# A nanobody against a DUF4174 domain-containing protein

The target was a DUF4174 domain-containing protein from Oceanomicrobium pacificus.

Target sequence: MEVLRVKILAPALALLLAFGPQIAPAQEVRQAEVPLDELVWVARPLVIFATTENDPRFRRQMELLQTRPEELALRDVQIFVDTDPDANGEMRRSLRPRGFMVVLIDKDGRVALRRPEPLRTDELVRFIDRTPLRQDEIRGN

Starting nanobody, numbered sequentially rather than by an antibody scheme: QVQLQESGGGLVQPGGSLRLSCAASGSTGSFFYMGWYRQPPGKQREWVATIFSNGNTNYADSVKGRFAISRDNAKNTVYLQMNDLKPEDTAVYYCNAFKGGRLSWGQGTQVTVSS

The predicted pose of the binder on its target:
Amino acid sequence: MEVLRVKILAPALALLLAFGPQIAPAQEVRQAEVPLDELVWVARPLVIFATTENDPRFRRQMELLQTRPEELALRDVQIFVDTDPDANGEMRRSLRPRGFMVVLIDKDGRVALRRPEPLRTDELVRFIDRTPLRQDEIRGN
Amino acid sequence: QVQLQESGGGLVQPGGSLRLSCAASGSTGSFFYMGWYRQPPGKQREWVATIFSNGNTNYADSVKGRFAISRDNAKNTVYLQMNDLKPEDTAVYYCNAFKGGRLSWGQGTQVTVSS
Repeated sequence: MEVLRVKILAPALALLLAFGPQIAPAQEVRQAEVPLDELVWVARPLVIFATTENDPRFRRQMELLQTRPEELALRDVQIFVDTDPDANGEMRRSLRPRGFMVVLIDKDGRVALRRPEPLRTDELVRFIDRTPLRQDEIRGN
Repeated sequence: QVQLQESGGGLVQPGGSLRLSCAASGSTGSFFYMGWYRQPPGKQREWVATIFSNGNTNYADSVKGRFAISRDNAKNTVYLQMNDLKPEDTAVYYCNAFKGGRLSWGQGTQVTVSS
């Protein structure tokens, strides 16, 4: 008898939560202002650094990431960009890039890949899939 | 801040066509890319198509050959021409646009494909 009264209130609260954080787009792109510690065991940050948005390597990298965005989202990749070194953003201070740089961070917070040239999406996917953390995810661990 | 507004959704029979539009305001320049996503009932949002400022386009496998993305720079508008629509194309369709290191989203337009 007592359990039924609690159940009636729970459905109303669930409806209100449906307007909370919506399911974000599979491929969110954010400014690299988030502390890396907040992403540990949440995501694989892919951080794209350049000195300007007009850098041809930056533009090429963003084109490549839009080729198959679902593949990156399935691996919990979140994309962060920083094209303004003068703003001295949080991830720039932590990772200290020079010029154009692509940095992939695994879910354990360790830098897995650092490249001064654009990466293809299929190259990124293959790299992630060979990591121990990704192998554990595939096995259901 | 860039504001995006989708339009052109509605109810259509299988095999029919719709053209979605996404009008951008709050920006005076062209976007590096614009795109379409969709969220089917009870599912996560999925990518549909992207168009870049150089005219290059990419499509999800599920819509290749049926959908065409295009843009009109003079009107700051991106379009999605959807042909040979199927019940599985039923979703809320969202546009997005990338400029200045930021990705902006529209509010969505409902597309329902049913007999």

None of these binders was made or assayed, so all structures and binding effects are predictions.

## Round 1: p.Phe32Lys/p.Phe52Ile

The binder's Phe32, in CDR1, rested against target Arg59 and Met62, while Phe52, in CDR2, lay along target Glu63 and Gln66. Replacing both was expected to hurt badly, and no reliable binding arrangement emerged. Two rings had left one target helix, and lysine's positive charge may have been unwelcome beside Arg59.

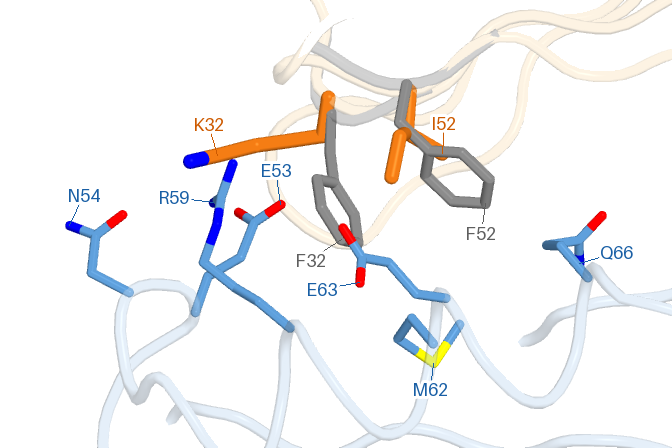
The p.Phe32Lys/p.Phe52Ile swaps near target Arg59, Met62, Glu63 and Gln66, with old side chains gray, new ones orange and target residues blue. Dashes in these pictures mark polar contacts in a single prediction; the text goes by what most predictions agree on, which may be fewer bonds.

## Round 2: p.Phe32Glu/p.Phe52Leu/p.Gly101His

The same rings were exchanged along with CDR3's Gly101, whose backbone hydrogen-bonded to target Gln31. The combination was predicted to be very harmful, leaving the binder without a dependable position. Either charge at 32 had now accompanied a loss, hinting at a preference for nonpolar packing.

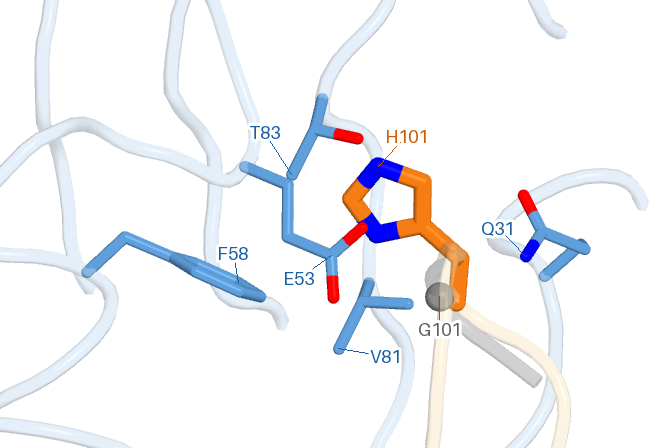
The p.Gly101His swap near target Gln31, Glu53 and Thr83.

## Round 3: p.Tyr33Arg/p.Phe52Ile/p.Gly100Phe

Besides Phe52, this round altered Tyr33, which grazed target Val29, Met62 and Gln66, and Gly100, whose backbone hydrogen-bonded to target Glu53. These swaps were expected to hurt severely. No convincing complex formed, perhaps because arginine brought charge near nonpolar groups or phenylalanine crowded CDR3.

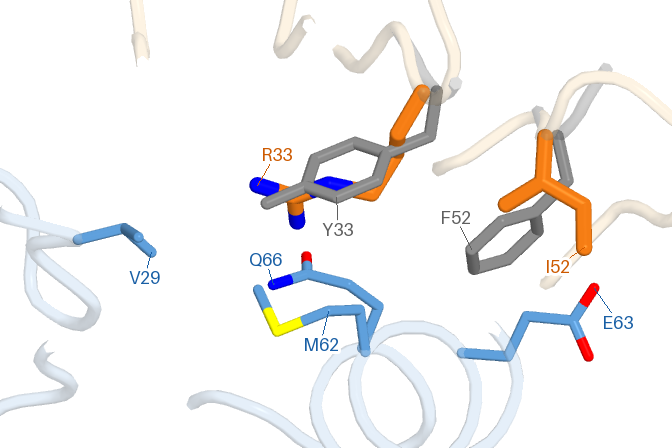
The p.Tyr33Arg/p.Phe52Ile swaps near target Val29, Met62, Glu63 and Gln66.

## Round 4: p.Phe32Arg/p.Phe98His

Binder Phe32 shared target Met62 with Phe98, a CDR3 ring that also touched target Val29 and Phe58. The pair of swaps was predicted to be highly harmful, and the binder's placement became uncertain. Both replacements were more polar, which plausibly suited this hydrophobic patch poorly.

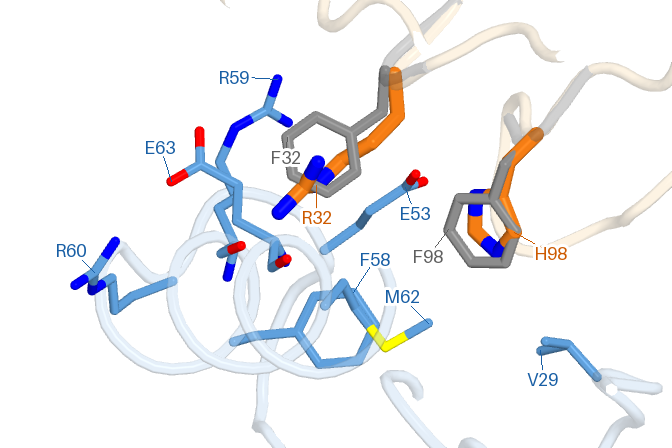
The p.Phe32Arg/p.Phe98His swaps near target Val29, Phe58, Arg59 and Met62.

## Round 5: p.Phe52Thr/p.Gly100Pro

Phe52 covered target Glu63 and Gln66, and Gly100 held target Glu53 through its backbone. Changing them together was expected to hurt greatly, with no trustworthy fit found. Threonine offers little packing surface, while proline restricts the backbone and lacks an amide hydrogen, so either could have been responsible.

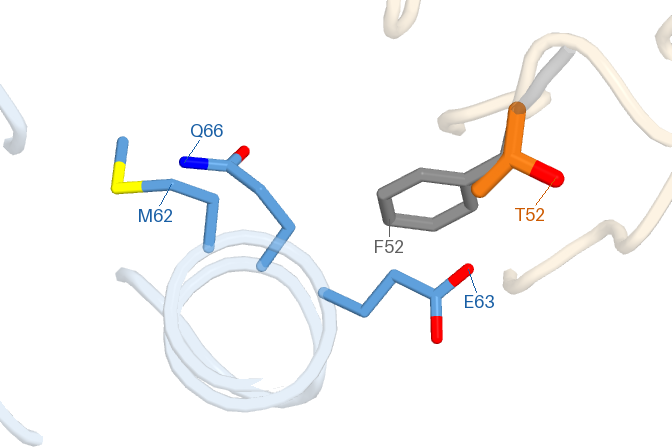
The p.Phe52Thr swap near target Met62, Glu63 and Gln66.

## Round 6: p.Tyr33Phe/p.Gly101Ser

Tyr33 only brushed the target, and Gly101 made a backbone hydrogen bond to target Gln31. These swaps were predicted to be very helpful, and the variant replaced the starting design as the incumbent.

The binder shifted. Phe33 settled against target Val29, while Ser101 nestled against target Thr83, hydrogen-bonding to its side chain and backbone and using its own backbone to bond to target Glu53. In the framework, Tyr37 met target Glu28 and Arg45 formed a salt bridge with it. Binder Phe32 gained target Phe58, although Phe98 lost Val29. Adding a hydroxyl beside polar partners and removing one beside valine both made chemical sense, but their contributions could not be separated.

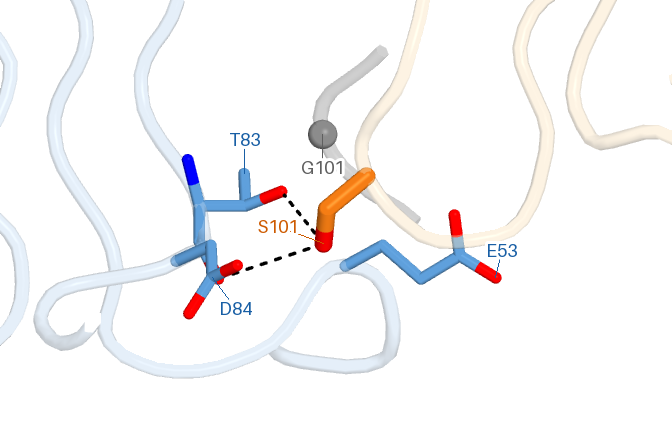
The p.Gly101Ser swap near target Glu53, Thr83 and Asp84.

## Round 7: p.Lys99Arg/p.Gly100Leu

In the incumbent, Lys99 skimmed target Glu53, and Gly100 retained its backbone bond to that residue. Enlarging both was expected to hurt badly, and no credible complex remained. Since arginine preserved the charge, crowding by leucine seemed the likelier cause.

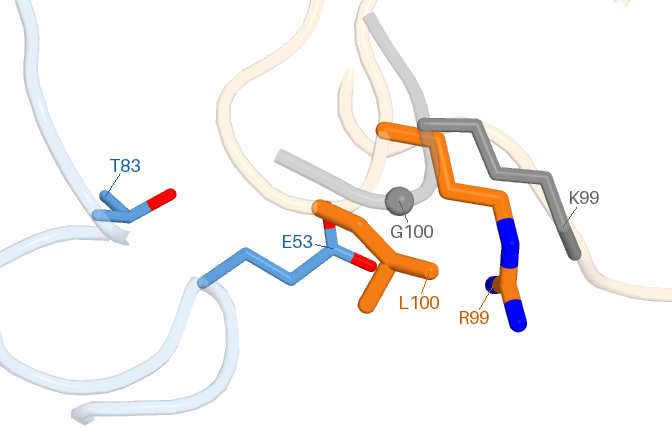
The p.Lys99Arg/p.Gly100Leu swaps near target Glu53 and Thr83.

## Round 8: p.Phe52Ile/p.Phe98Tyr

Phe52 now touched target Met62, Glu63 and Gln66, while Phe98 sat against target Glu53, Phe58 and Val81. The swaps were predicted to be harmful, though with some doubt. Ile52 lost Met62, and Tyr98 lost Glu53 while gaining a hydrogen bond to target Thr83. That bond may not have repaid the reduced packing.

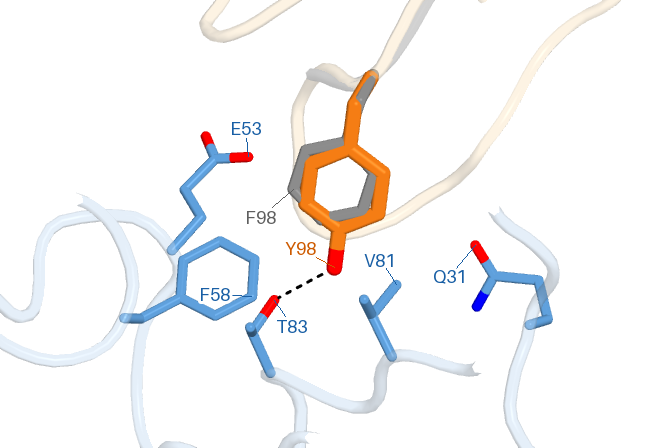
The p.Phe98Tyr swap near target Glu53, Phe58, Val81 and Thr83.

## Round 9: p.Asn56Asp/p.Gly100Ser/p.Ser101Arg

CDR2's Asn56 lay at the edge of target Glu63, while Gly100 and Ser101 anchored CDR3 to target Glu53 and Thr83. The trio was expected to hurt severely, and the binder found no secure position. Aspartate may have repelled Glu63, and arginine probably could not reproduce serine's short-range bonds.

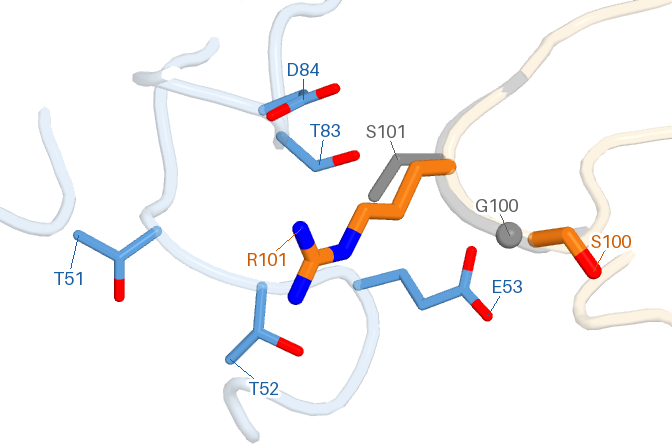
The p.Gly100Ser/p.Ser101Arg swaps near target Glu53, Thr83 and Asp84.

## Round 10: p.Phe52Trp/p.Ser101Asn/p.Arg102Tyr

Alongside Phe52 on the target helix and Ser101 at target Thr83, this round changed Arg102, which leaned on target Gln31 and formed a salt bridge with target Glu33. The result was predicted to be very harmful and gave no reliable arrangement. Extra bulk at 52 or 101 was a possible cause, though the lost charge pair complicated the reading.

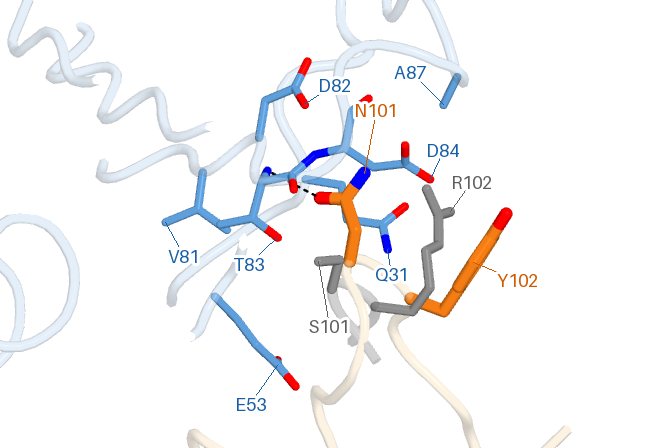
The p.Ser101Asn/p.Arg102Tyr swaps near target Gln31, Glu53 and Thr83.

## Round 11: p.Asn56His/p.Phe98Tyr/p.Leu103Trp

Asn56 scarcely reached target Glu63, and Phe98 lay against target Glu53, Phe58 and Val81. CDR3's Leu103 ran along target Val29, Arg30 and Gln31, with a backbone bond to the last. Replacing all three was expected to hurt greatly.

The binder moved, and His56 gained packing and a hydrogen bond with target Gln66. However, Tyr98 had only a hydrogen bond to target Thr83, Trp103 lost Val29 and the backbone bond, and framework Trp47 left target Pro69. New contacts elsewhere apparently could not offset the lost hydrophobic fit.

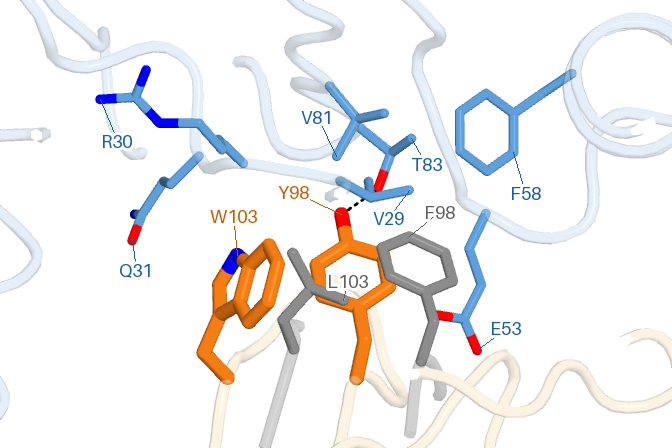
The p.Phe98Tyr/p.Leu103Trp swaps near target Val29, Gln31, Phe58 and Thr83.

## Round 12: p.Phe52Ile/p.Asn54His

Binder Phe52 and Asn54 both met target Glu63, through packing and a hydrogen bond respectively. Exchanging them was predicted to be highly harmful, leaving no well-defined complex. Ile52 had allowed one in round 8, so His54 may have compounded the damage by disrupting the hydrogen bond.

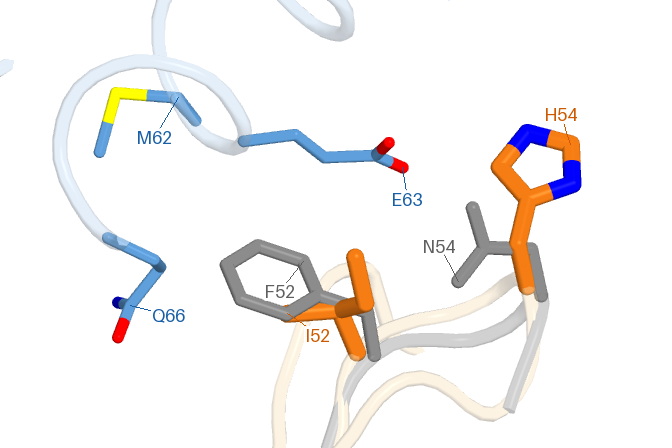
The p.Phe52Ile/p.Asn54His swaps near target Met62, Glu63 and Gln66.

## Round 13: p.Lys99Asn/p.Gly100Ile/p.Leu103Ile

Lys99 and Gly100 bordered target Glu53, while Leu103 followed the target loop from Val29 to Gln31. These swaps were expected to hurt badly, and the binder could not be placed reliably. Isoleucine branches close to the backbone, which may have disturbed CDR3's backbone hydrogen bonds.

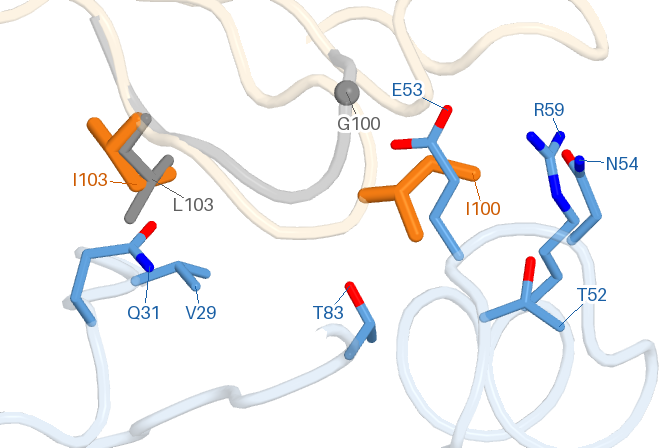
The p.Gly100Ile/p.Leu103Ile swaps near target Val29, Gln31 and Glu53.

## Round 14: p.Phe32Ile/p.Phe52Leu/p.Arg102Thr

Phe32 touched target Phe58, Arg59 and Met62, and Phe52 touched target Met62, Glu63 and Gln66. Arg102 engaged target Gln31 and Glu33. This combination was predicted to be helpful and became the incumbent, retaining the round 6 swaps.

In a shifted arrangement, Ile32 lay against Arg59 and Glu63, Leu52 met Glu63, and Thr102 made no lasting contact. Binder Phe33 moved from target Val29 to Gln66, Tyr37 moved from Glu28 to Gln27, and Trp47 gained Glu70, while binder Arg45 lost its salt bridge. Smaller nonpolar side chains may have let the binder settle differently against the helix, but the contacts alone did not explain the gain.

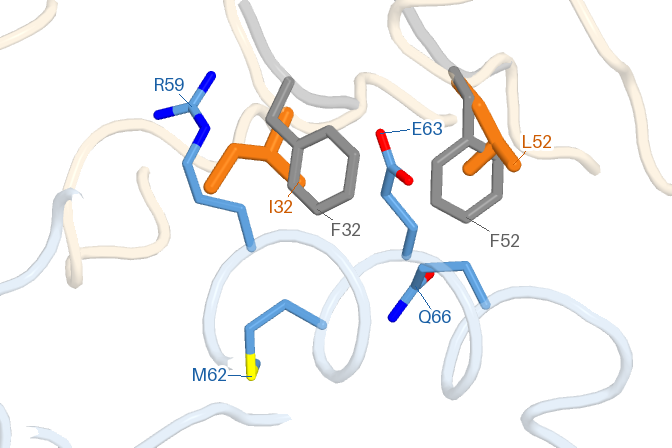
The p.Phe32Ile/p.Phe52Leu swaps near target Arg59, Met62, Glu63 and Gln66.

## Round 15: p.Ser53Asn/p.Asn58Tyr/p.Leu103Ile

In CDR2, Ser53 hydrogen-bonded to target Glu63 and Asn58 rested on target Thr67, while CDR3's Leu103 covered target Glu28 and Val29. The swaps were expected to hurt. Tyr58 kept Thr67, but Asn53 lost steady contact, Ile103 kept only Val29, and framework Asp61 lost its salt bridge to target Arg68. These losses probably added up.

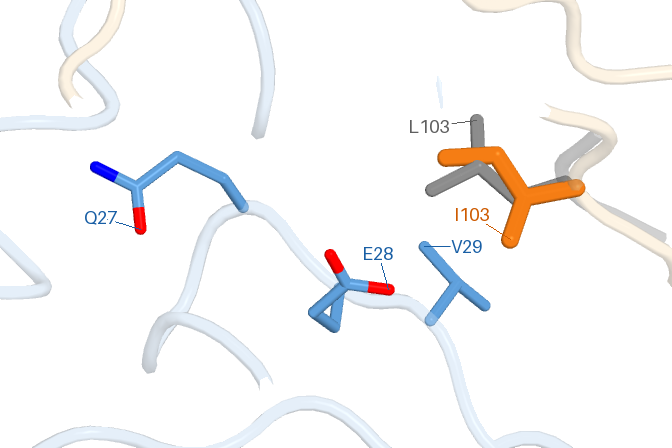
The p.Leu103Ile swap near target Gln27, Glu28 and Val29.

## Round 16: p.Ile32Phe/p.Asn54Ser

Ile32 lay against target Arg59 and Glu63, whereas binder Asn54 no longer had a steady partner. Changing both was predicted to be harmful. The restored Phe32 touched target Phe58 and Arg59, Ser54 stayed unengaged, and binder Arg45 reached target Pro25. Ser101 lost its contact with Phe58, suggesting that the ring competed with CDR3, although an indirect effect of Ser54 remained possible.

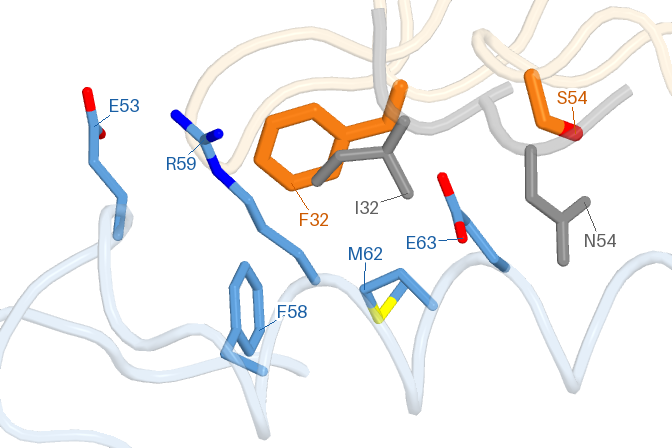
The p.Ile32Phe/p.Asn54Ser swaps near target Phe58, Arg59 and Glu63.

## Round 17: p.Gly100Ser/p.Ser101Arg

Gly100 now only grazed target Glu53 and Phe58. Ser101 sat against target Phe58 and Thr83, with a backbone bond to target Gln31. The pair of swaps was expected to hurt. Ser100 gained packing with Glu53, but Arg101 kept only the backbone bond, probably because it was too long for serine's niche.

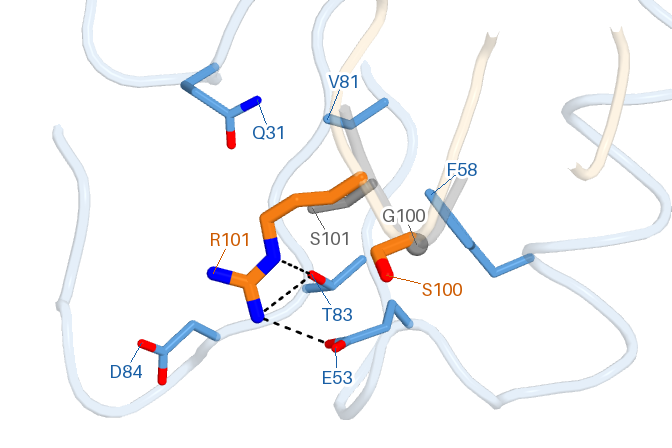
The p.Gly100Ser/p.Ser101Arg swaps near target Gln31, Glu53, Phe58 and Thr83.

## What the predictions favored

The round 14 design was the best overall, carrying p.Phe32Ile/p.Tyr33Phe/p.Phe52Leu/p.Gly101Ser/p.Arg102Thr. Its interface was confidently modelled, and its predicted binding was far better than the starting design's.

Final sequence: QVQLQESGGGLVQPGGSLRLSCAASGSTGSFIFMGWYRQPPGKQREWVATILSNGNTNYADSVKGRFAISRDNAKNTVYLQMNDLKPEDTAVYYCNAFKGSTLSWGQGTQVTVSS

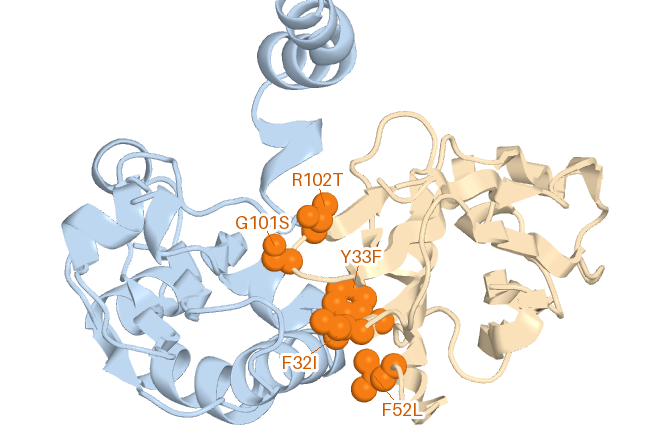
The whole final complex, with the target pale blue, the binder pale orange and side chains that differ from the start as orange spheres.

Along the target helix, the predictions favored nonpolar binder side chains, with Ile32 against Arg59 and Glu63, Leu52 against Glu63, and Phe33 against Gln66. Binder Ser53 added a hydrogen bond to Glu63. The framework also contributed, through Trp47 on target Pro69 and Glu70, Asp61 paired with target Arg68, and Trp105 bonded to target Glu28.

In CDR3, they favored Phe98 on the hydrophobic patch of target Val29, Phe58 and Met62, and Leu103 over target Glu28 and Val29. Between these, glycine at 100 and a small, polar serine at 101 suited the approach to target Gln31, Phe58 and Thr83.

Because swaps always came in combination, the cautions apply to patterns rather than isolated effects. The predictions argued against charge at binder position 32, a more polar ring at 98, any replacement tried for Gly100, anything larger than serine at 101, and isoleucine or tryptophan at 103.